# Mutating a minibinder against dTTP/UTP pyrophosphatase

This site on dTTP/UTP pyrophosphatase poses a mixed chemical problem. Its loops expose backbone groups and charged side chains beside small hydrophobic patches, so a binder must cover nonpolar surface while replacing the water around polar groups. All structures and outcomes here are computed predictions, untested by experiment.

Target sequence: MPAETAPRVILASGSPRRRELLGNLGVPFEVVVSGEAEDSQETDPARLALELGQLKARAVAAQHPDAVVIAADTVVALGGTLLAKPADEAENAAFLRQQSGKTQQVYTGVCVISPAGEQSGVERTDVTFRALTEAEVTFYARSGEGLDKAGGYGIQGVGMALIERVEGDYSNIVGFPLALVLRLLRGAGVSAFGV

Starting binder: MLSELQRGALAIGRRVFEELREEFRRHPSEEAAREVFRRVRAAVSAYYEAHGVSPEERISIPGYRQVNAAAEQRLDELLASLSLNPNQ

Predicted complex (target, then binder):
Amino acid sequence: MPAETAPRVILASGSPRRRELLGNLGVPFEVVVSGEAEDSQETDPARLALELGQLKARAVAAQHPDAVVIAADTVVALGGTLLAKPADEAENAAFLRQQSGKTQQVYTGVCVISPAGEQSGVERTDVTFRALTEAEVTFYARSGEGLDKAGGYGIQGVGMALIERVEGDYSNIVGFPLALVLRLLRGAGVSAFGV
Amino acid sequence: MLSELQRGALAIGRRVFEELREEFRRHPSEEAAREVFRRVRAAVSAYYEAHGVSPEERISIPGYRQVNAAAEQRLDELLASLSLNPNQ
Repeated sequence: MPAETAPRVILASGSPRRRELLGNLGVPFEVVVSGEAEDSQETDPARLALELGQLKARAVAAQHPDAVVIAADTVVALGGTLLAKPADEAENAAFLRQQSGKTQQVYTGVCVISPAGEQSGVERTDVTFRALTEAEVTFYARSGEGLDKAGGYGIQGVGMALIERVEGDYSNIVGFPLALVLRLLRGAGVSAFGV
Repeated sequence: MLSELQRGALAIGRRVFEELREEFRRHPSEEAAREVFRRVRAAVSAYYEAHGVSPEERISIPGYRQVNAAAEQRLDELLASLSLNPNQ
């Protein structure tokens, strides 16, 4: 029996976390990213995450019309404020102080584009921080673990100790909501996680 | 439209990135990509400090997200250039 004509899959993200999670689903893929930063006028965090994921996917899909392109974008919202990746240790500490004892929302927009069309969705997870002491803030910020993560923390590793409670899809906080990802990939004809 | 402040921040980040890109190409690694990112962000941070903008104030400035996105795009580009998956 000839090899299955599996679709060519492109992950439109350089994120090591997203690469690892997609690979764990058993999907062969290549990484291709666009050369331009995304911009949006959207102010609602959920709609912003969705639109940014769509823009990333569309930029790559335009250059690869025969592939299935998957992209994602993660936005962290705290009381109407969007928290980016901190610039340095001082900004990381500032982010942690703002999040201390509060509940934030993590939104990830996922978009899959194939020759058959475009599908997308957004996942929300609530993350509640412990009340942090200044010593804890300083310790975590100096670790450097949060410097490449929205909100200045990682839900895996050392950053696990910052969190009191999670409500929703855990993988969404890592930046790649697997339940949503699987649904969209399967809708585009991609075999993943044994199916 | 970006302000003069934000356009300056973008220019500083771009200049530092271009200076460091050649160093990265000689010894590519995930650690090197993150170091380039940190140094680009540090230069942008120094720019804001020179203009009297504290870390807490940056969060609220219109256009700061776009400045961050540019730096994140550069990190994403460097990471994508490494052999990070079976398609290496």

Initially, binder helices 2 and 3 meet the target around K85 and E91, while helix 4 reaches D39 and the S13–P16 loop. Each design is made from the baseline, the best design so far, and compared with it.

## Design 1: E31A/N85D

E31A/N85D leaves predicted affinity about the same. Neither binder position, in helix 2 and the terminal loop respectively, holds a lasting target contact before or after mutation. The baseline stays.

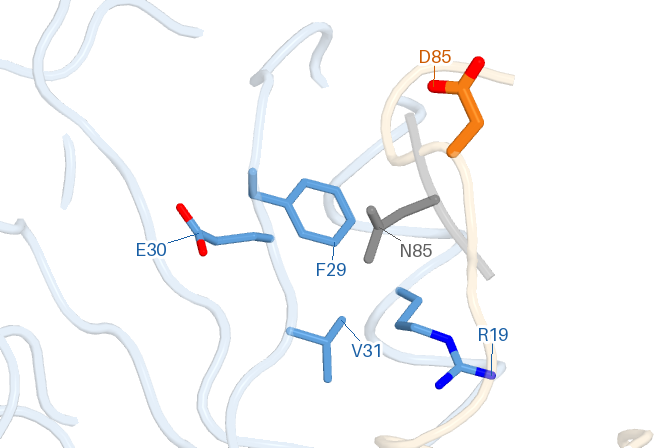
Binder N85D near target R19, F29, E30 and V31, with the old side chain gray, the new one orange and target residues blue. Each close-up shows one of several predicted models, with close polar atoms joined by dashes; the description keeps to bonds found in a majority of the models.

## Design 2: Q66R/N87F

The predicted effect of Q66R/N87F is neutral, and neither mutation is kept. On binder helix 4, arginine turns a hydrogen bond with target D39 into a salt bridge, without evident benefit. Binder loop position 87 stays disengaged.

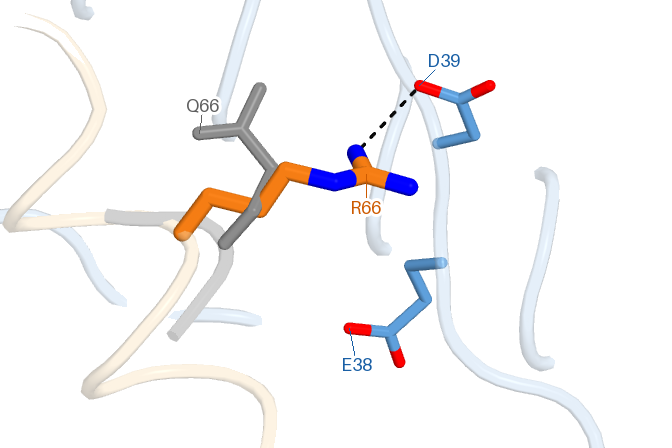
Binder Q66R beside target E38 and D39.

## Design 3: Y64N/D76L

Y64N/D76L is predicted to impair binding and is dropped. In baseline helix 4, Y64 hydrogen-bonds to target E91, and D76 to the backbone of target G14 and S15. Asparagine is shorter than tyrosine, and leucine's side chain cannot hydrogen-bond. Either may matter, but the mutant cannot be placed reliably.

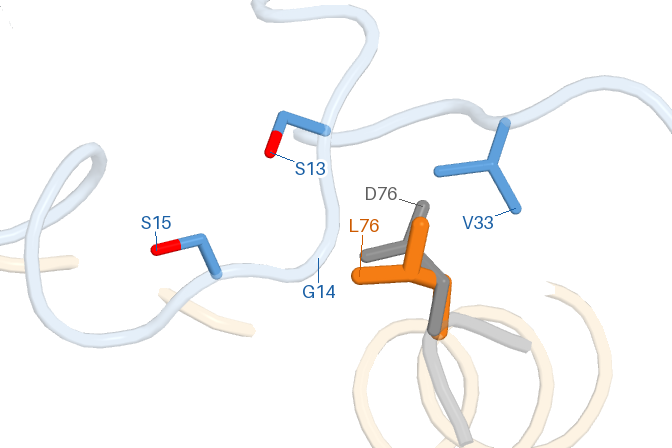
Binder D76L, overlaid on the baseline pose, near target S13, G14, S15 and V33.

## Design 4: P55W/A80H

P55W/A80H is inferior by the score, so the baseline stands. Binder P55 in helix 3 rests against target A90 and E91, and binder A80 in helix 4 against target V33. Larger rings may crowd these spots, although the mutant's binding geometry is uncertain.

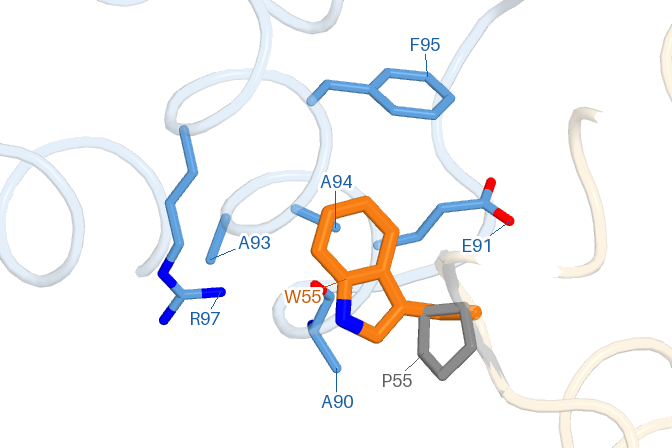
Binder P55W, overlaid on the baseline pose, near target A90, E91 and A94.

## Design 5: R41K

R41K makes little predicted difference and is not adopted. From binder helix 2, lysine preserves the hydrogen bond to the target's K85 backbone and the contact with its A87, but loses the salt bridge to its E91. That bridge may be dispensable, or offset as binder F37 settles against target K85.

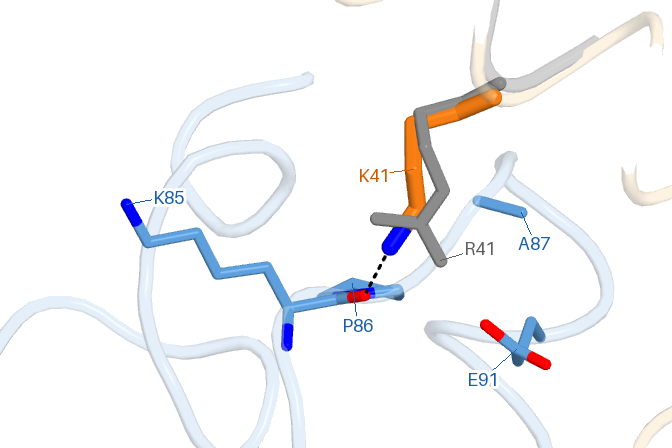
Binder R41K with target K85, P86, A87 and E91.

## Design 6: R58N/D76T

Predicted affinity decreases with R58N/D76T, which is discarded. The pair removes the binder helix 3 charge that pairs with target E91 and the helix 4 carboxylate that meets the target's G14–S15 backbone. No dependable pose emerges, and the two losses cannot be separated.

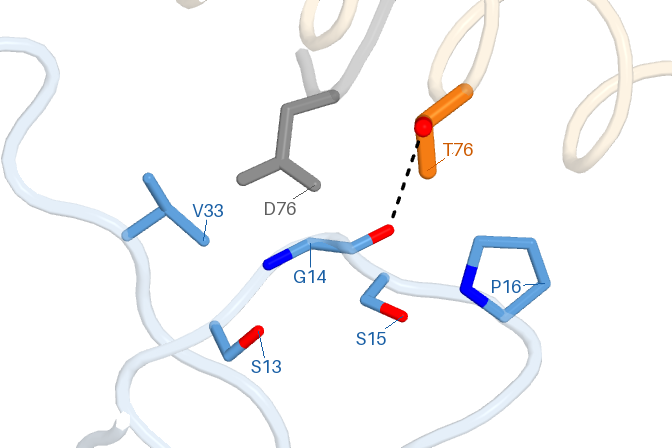
Binder D76T beside target S13–P16 and V33.

## Design 7: S45A/E77R

S45A/E77R is predicted to improve binding and becomes the baseline. In binder helix 2, A45 gives up a hydrogen bond to target D88. In helix 4, R77 lies against target V33 and G35, where glutamate only grazed V33. Arginine's reach and charge may suit this generally acidic loop. Binder E30 also gains a salt bridge to target R19, and binder F37 meets target K85, so the cause remains open.

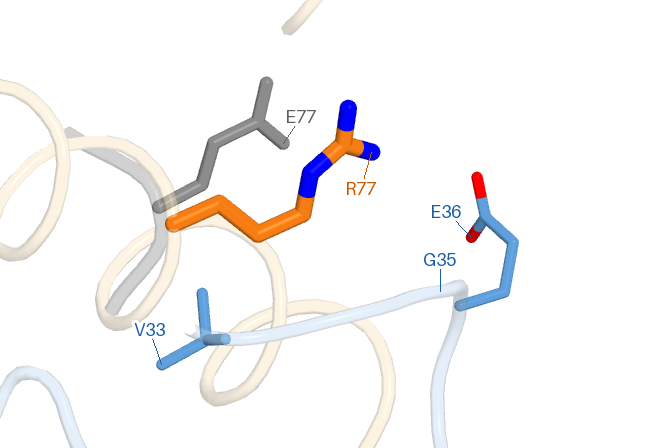
Binder E77R near target V33, G35 and E36.

## Design 8: R34L

R34L is expected to enhance affinity and is carried forward. This binder helix 2 position trades a salt bridge with target D148 for simple packing on that residue. As a lone mutation, it earns the credit. Possibly the ion pair never repays the cost of desolvating and immobilizing arginine.

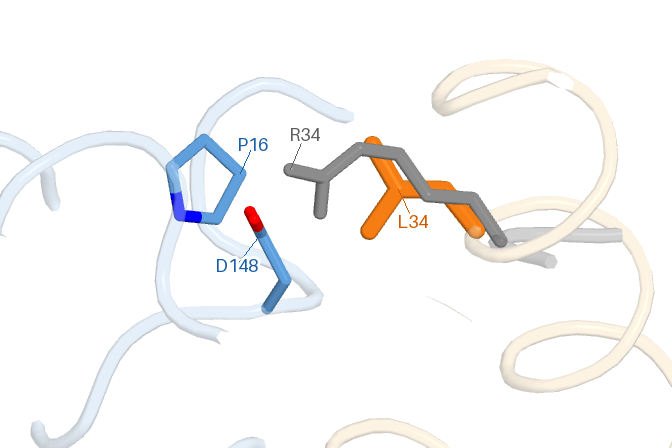
Binder R34L with target P16 and D148.

## Design 9: Q66K/A80M

The predicted effect of Q66K/A80M is strongly negative, and the baseline holds. Binder K66 replaces a hydrogen bond to target D39 with a salt bridge, as the tolerated arginine does, which casts suspicion on M80. Methionine still touches target V33 but may wedge helix 4 outward: binder R65 and Q73 lose hydrogen bonds to the target backbone, and binder D76 leaves target S13. New hydrogen bonds elsewhere apparently do not compensate.

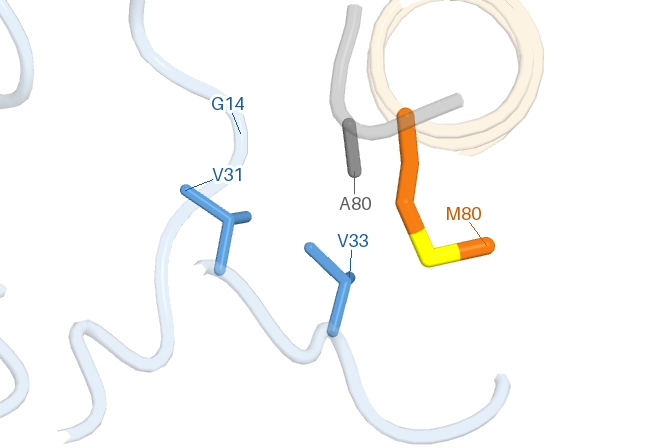
Binder A80M near target G14, V31 and V33.

## Design 10: A69M/S83A

Predicted affinity increases with A69M/S83A, and both helix 4 mutations are kept. Binder M69 reaches target D39, where alanine has no persistent contact, while binder A83 retains serine's contact with target V31. Filling a gap and removing a hydroxyl beside valine could each help.

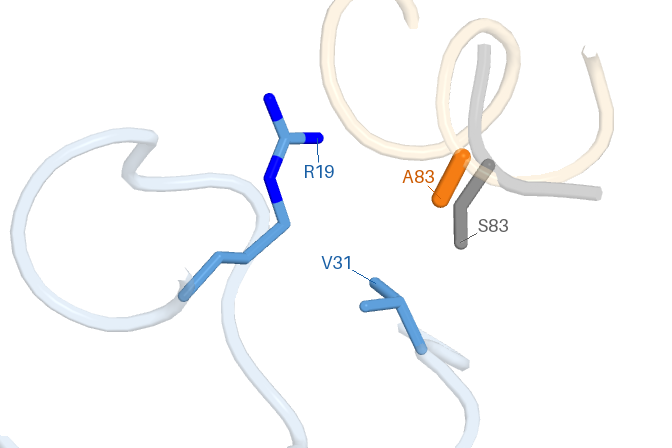
Binder S83A beside target R19 and V31.

## Design 11: R38M/R77N

R38M/R77N is expected to reduce affinity and is set aside. Binder M38 in helix 2 still contacts target L147, and binder N77 keeps its contact with target G35 while adding a hydrogen bond to that backbone. These contacts do not explain the decline; losing positive charge near acidic target loops might.

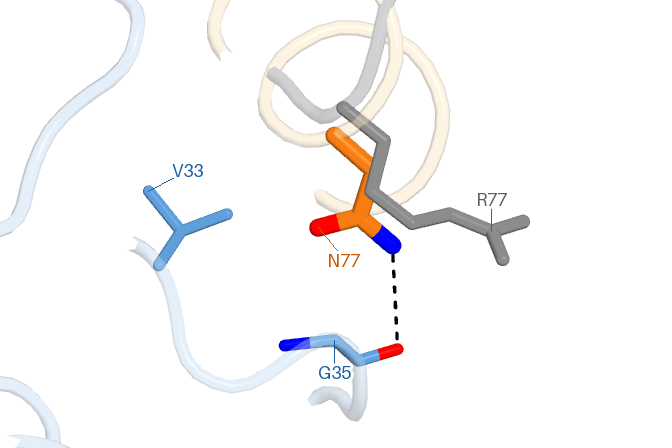
Binder R77N with target V33 and G35.

## Design 12: N68A/L84N

N68A/L84N is superior by the score and becomes the baseline. In binder helix 4, A68 largely withdraws from target A84, while N84, unlike leucine, touches target V31 and hydrogen-bonds to its backbone. Binder E72 also gains a bond to the target's K85 backbone. These backbone interactions may outweigh the contacts lost.

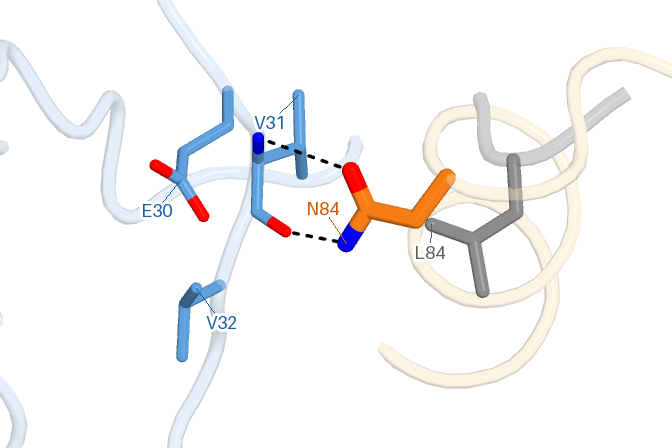
Binder L84N near target E30, V31 and V32.

## Design 13: F37E/D76Y

F37E/D76Y is predicted to impair binding severely and is rejected. Binder E37 in helix 2 replaces aromatic packing on target K85 with a salt bridge, and binder R41 loses its bond to that residue's backbone. Binder Y76 abandons target S13 and G14 for V33. Disrupted backbone recognition at both loops is a plausible cause.

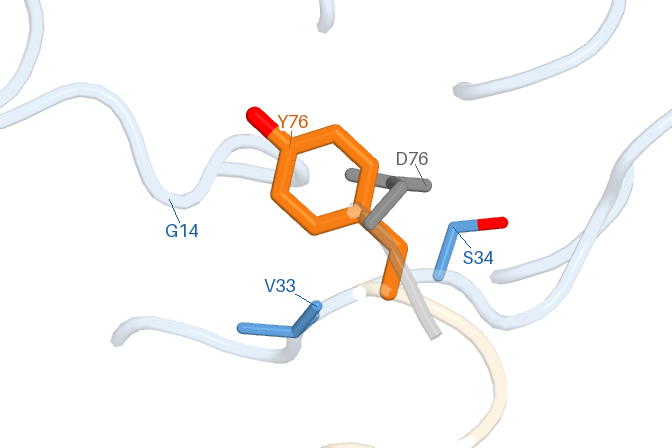
Binder D76Y, with the old binder overlaid on the new pose, near target G14, V33 and S34.

## Design 14: V40S/Q73N

For V40S/Q73N the predicted effect is positive, and the pair joins the baseline. Binder position 40 in helix 2 has no stable target contact either way, and position 73 in helix 4 only brushes target A37 with either amide. The contacts leave this gain unexplained.

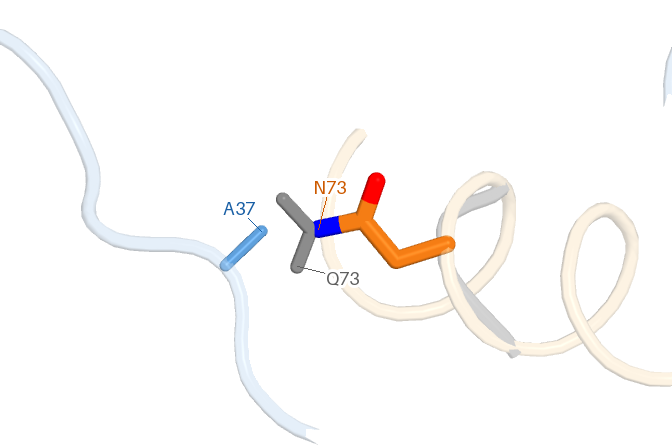
Binder Q73N beside target A37.

## Design 15: A45P/A83L

Predicted affinity decreases sharply with A45P/A83L, so both alanines stay. Binder P45 touches target A87 as well as D88, and binder L83 touches target R19 as well as V31. However, binder D76 loses its hold on target S13 and S15. Proline may distort helix 2, or leucine may displace helix 4.

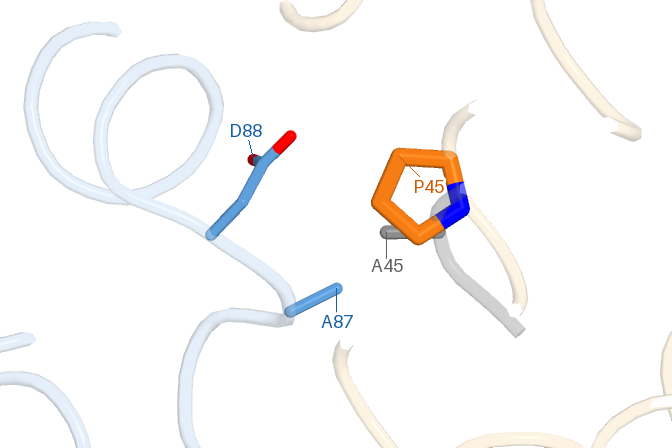
Binder A45P with target A87 and D88.

## Design 16: F37W/R65I

F37W/R65I is far inferior by the score and is not retained. Binder W37 stays against target K85. In helix 4, I65 gives up arginine's salt bridge to target D39, hydrogen bond to the S40 backbone and contact with L48, meeting target L82, L83, A84 and F95 instead. Hydrophobic contact seems a poor substitute for that polar anchor, though tryptophan's bulk may contribute.

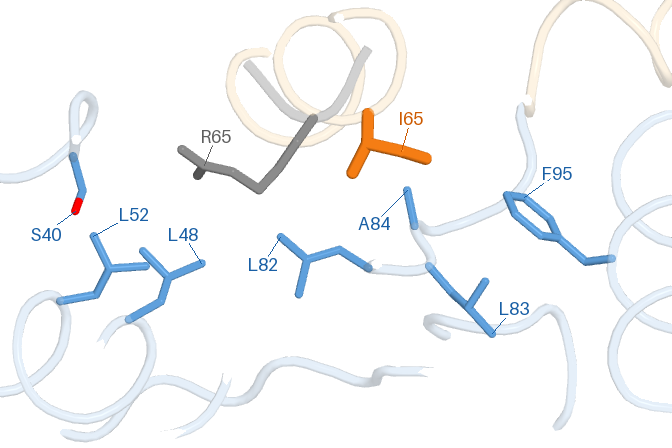
Binder R65I among target S40, L48, L82, L83, A84 and F95.

## Design 17: E72S/L79T

E72S/L79T leaves expected affinity essentially unchanged, and the baseline remains. In binder helix 4, S72 still touches target K85 but loses the bond to its backbone. Binder T79 leaves target P16 and gains hydrogen bonds to the target's G14 backbone and, through its own backbone, to target R19. Gains and losses may cancel.

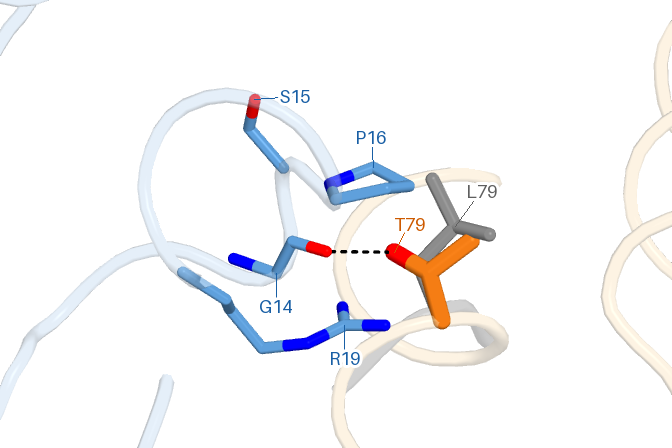
Binder L79T near target G14, S15, P16 and R19.

## Design 18: R41G/R58W

R41G/R58W is expected to reduce affinity greatly and is dropped. Binder G41 loses the hydrogen bond to the target's K85 backbone, which lysine preserves, and may loosen helix 2. Binder W58 merely rests on target E91, where arginine forms salt bridges with both D88 and E91. Either mutation could dominate.

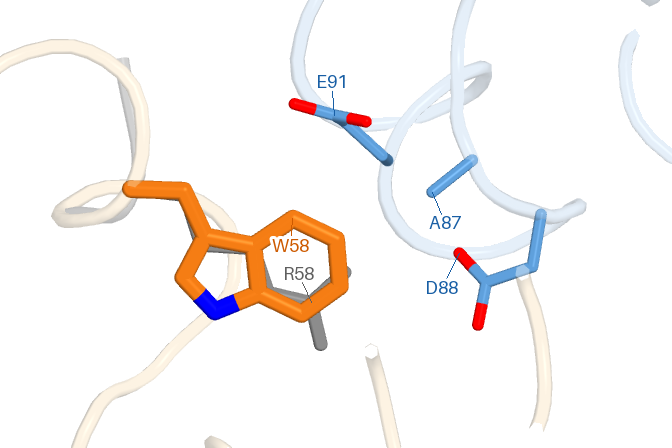
Binder R58W with target A87, D88 and E91.

## The resulting binder

Design 14 is the best overall, carrying R34L/V40S/S45A/N68A/A69M/Q73N/E77R/S83A/L84N. It is far superior to the start by the score, and its interface is predicted with confidence.

Final sequence: MLSELQRGALAIGRRVFEELREEFRRHPSEEAALEVFRRSRAAVAAYYEAHGVSPEERISIPGYRQVAMAAENRLDRLLASLANNPNQ

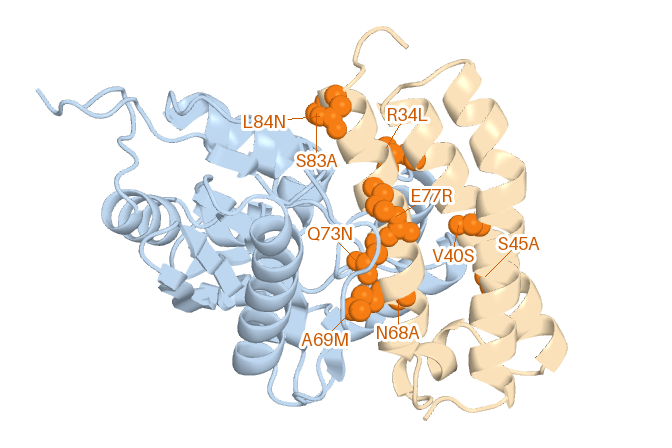
The final complex, with the target pale blue, the binder pale orange and side chains that differ from the start as orange spheres.

## What this target wants

The predictions favor polar anchors on the target's loops and acidic side chains. Binder D76 holds the target's G14–S15 backbone, and binder R41, for which lysine can substitute, holds its K85 backbone. Binder R58 pairs with target D88 and E91, and binder R65 with target D39 and the S40 backbone. Every design replacing D76, R58 or R65 fares worse, though always alongside another mutation.

Around these anchors, the preferred binder packs L34 on target D148, F37 on target K85, and M69 on target D39 and L52. Its unmutated I59 covers target T81, L83 and F95, and its Y64 bonds to target E91. It also has arginines at 38 and 77 and small alanines at 45, 80 and 83.

The paired mutations argue tentatively against bulk at binder positions 80 and 83, and against proline or glycine within helix 2. Extra salt bridges or hydrophobic contacts do not reliably raise predicted affinity, especially when hydrogen bonds to the target backbone are lost in exchange.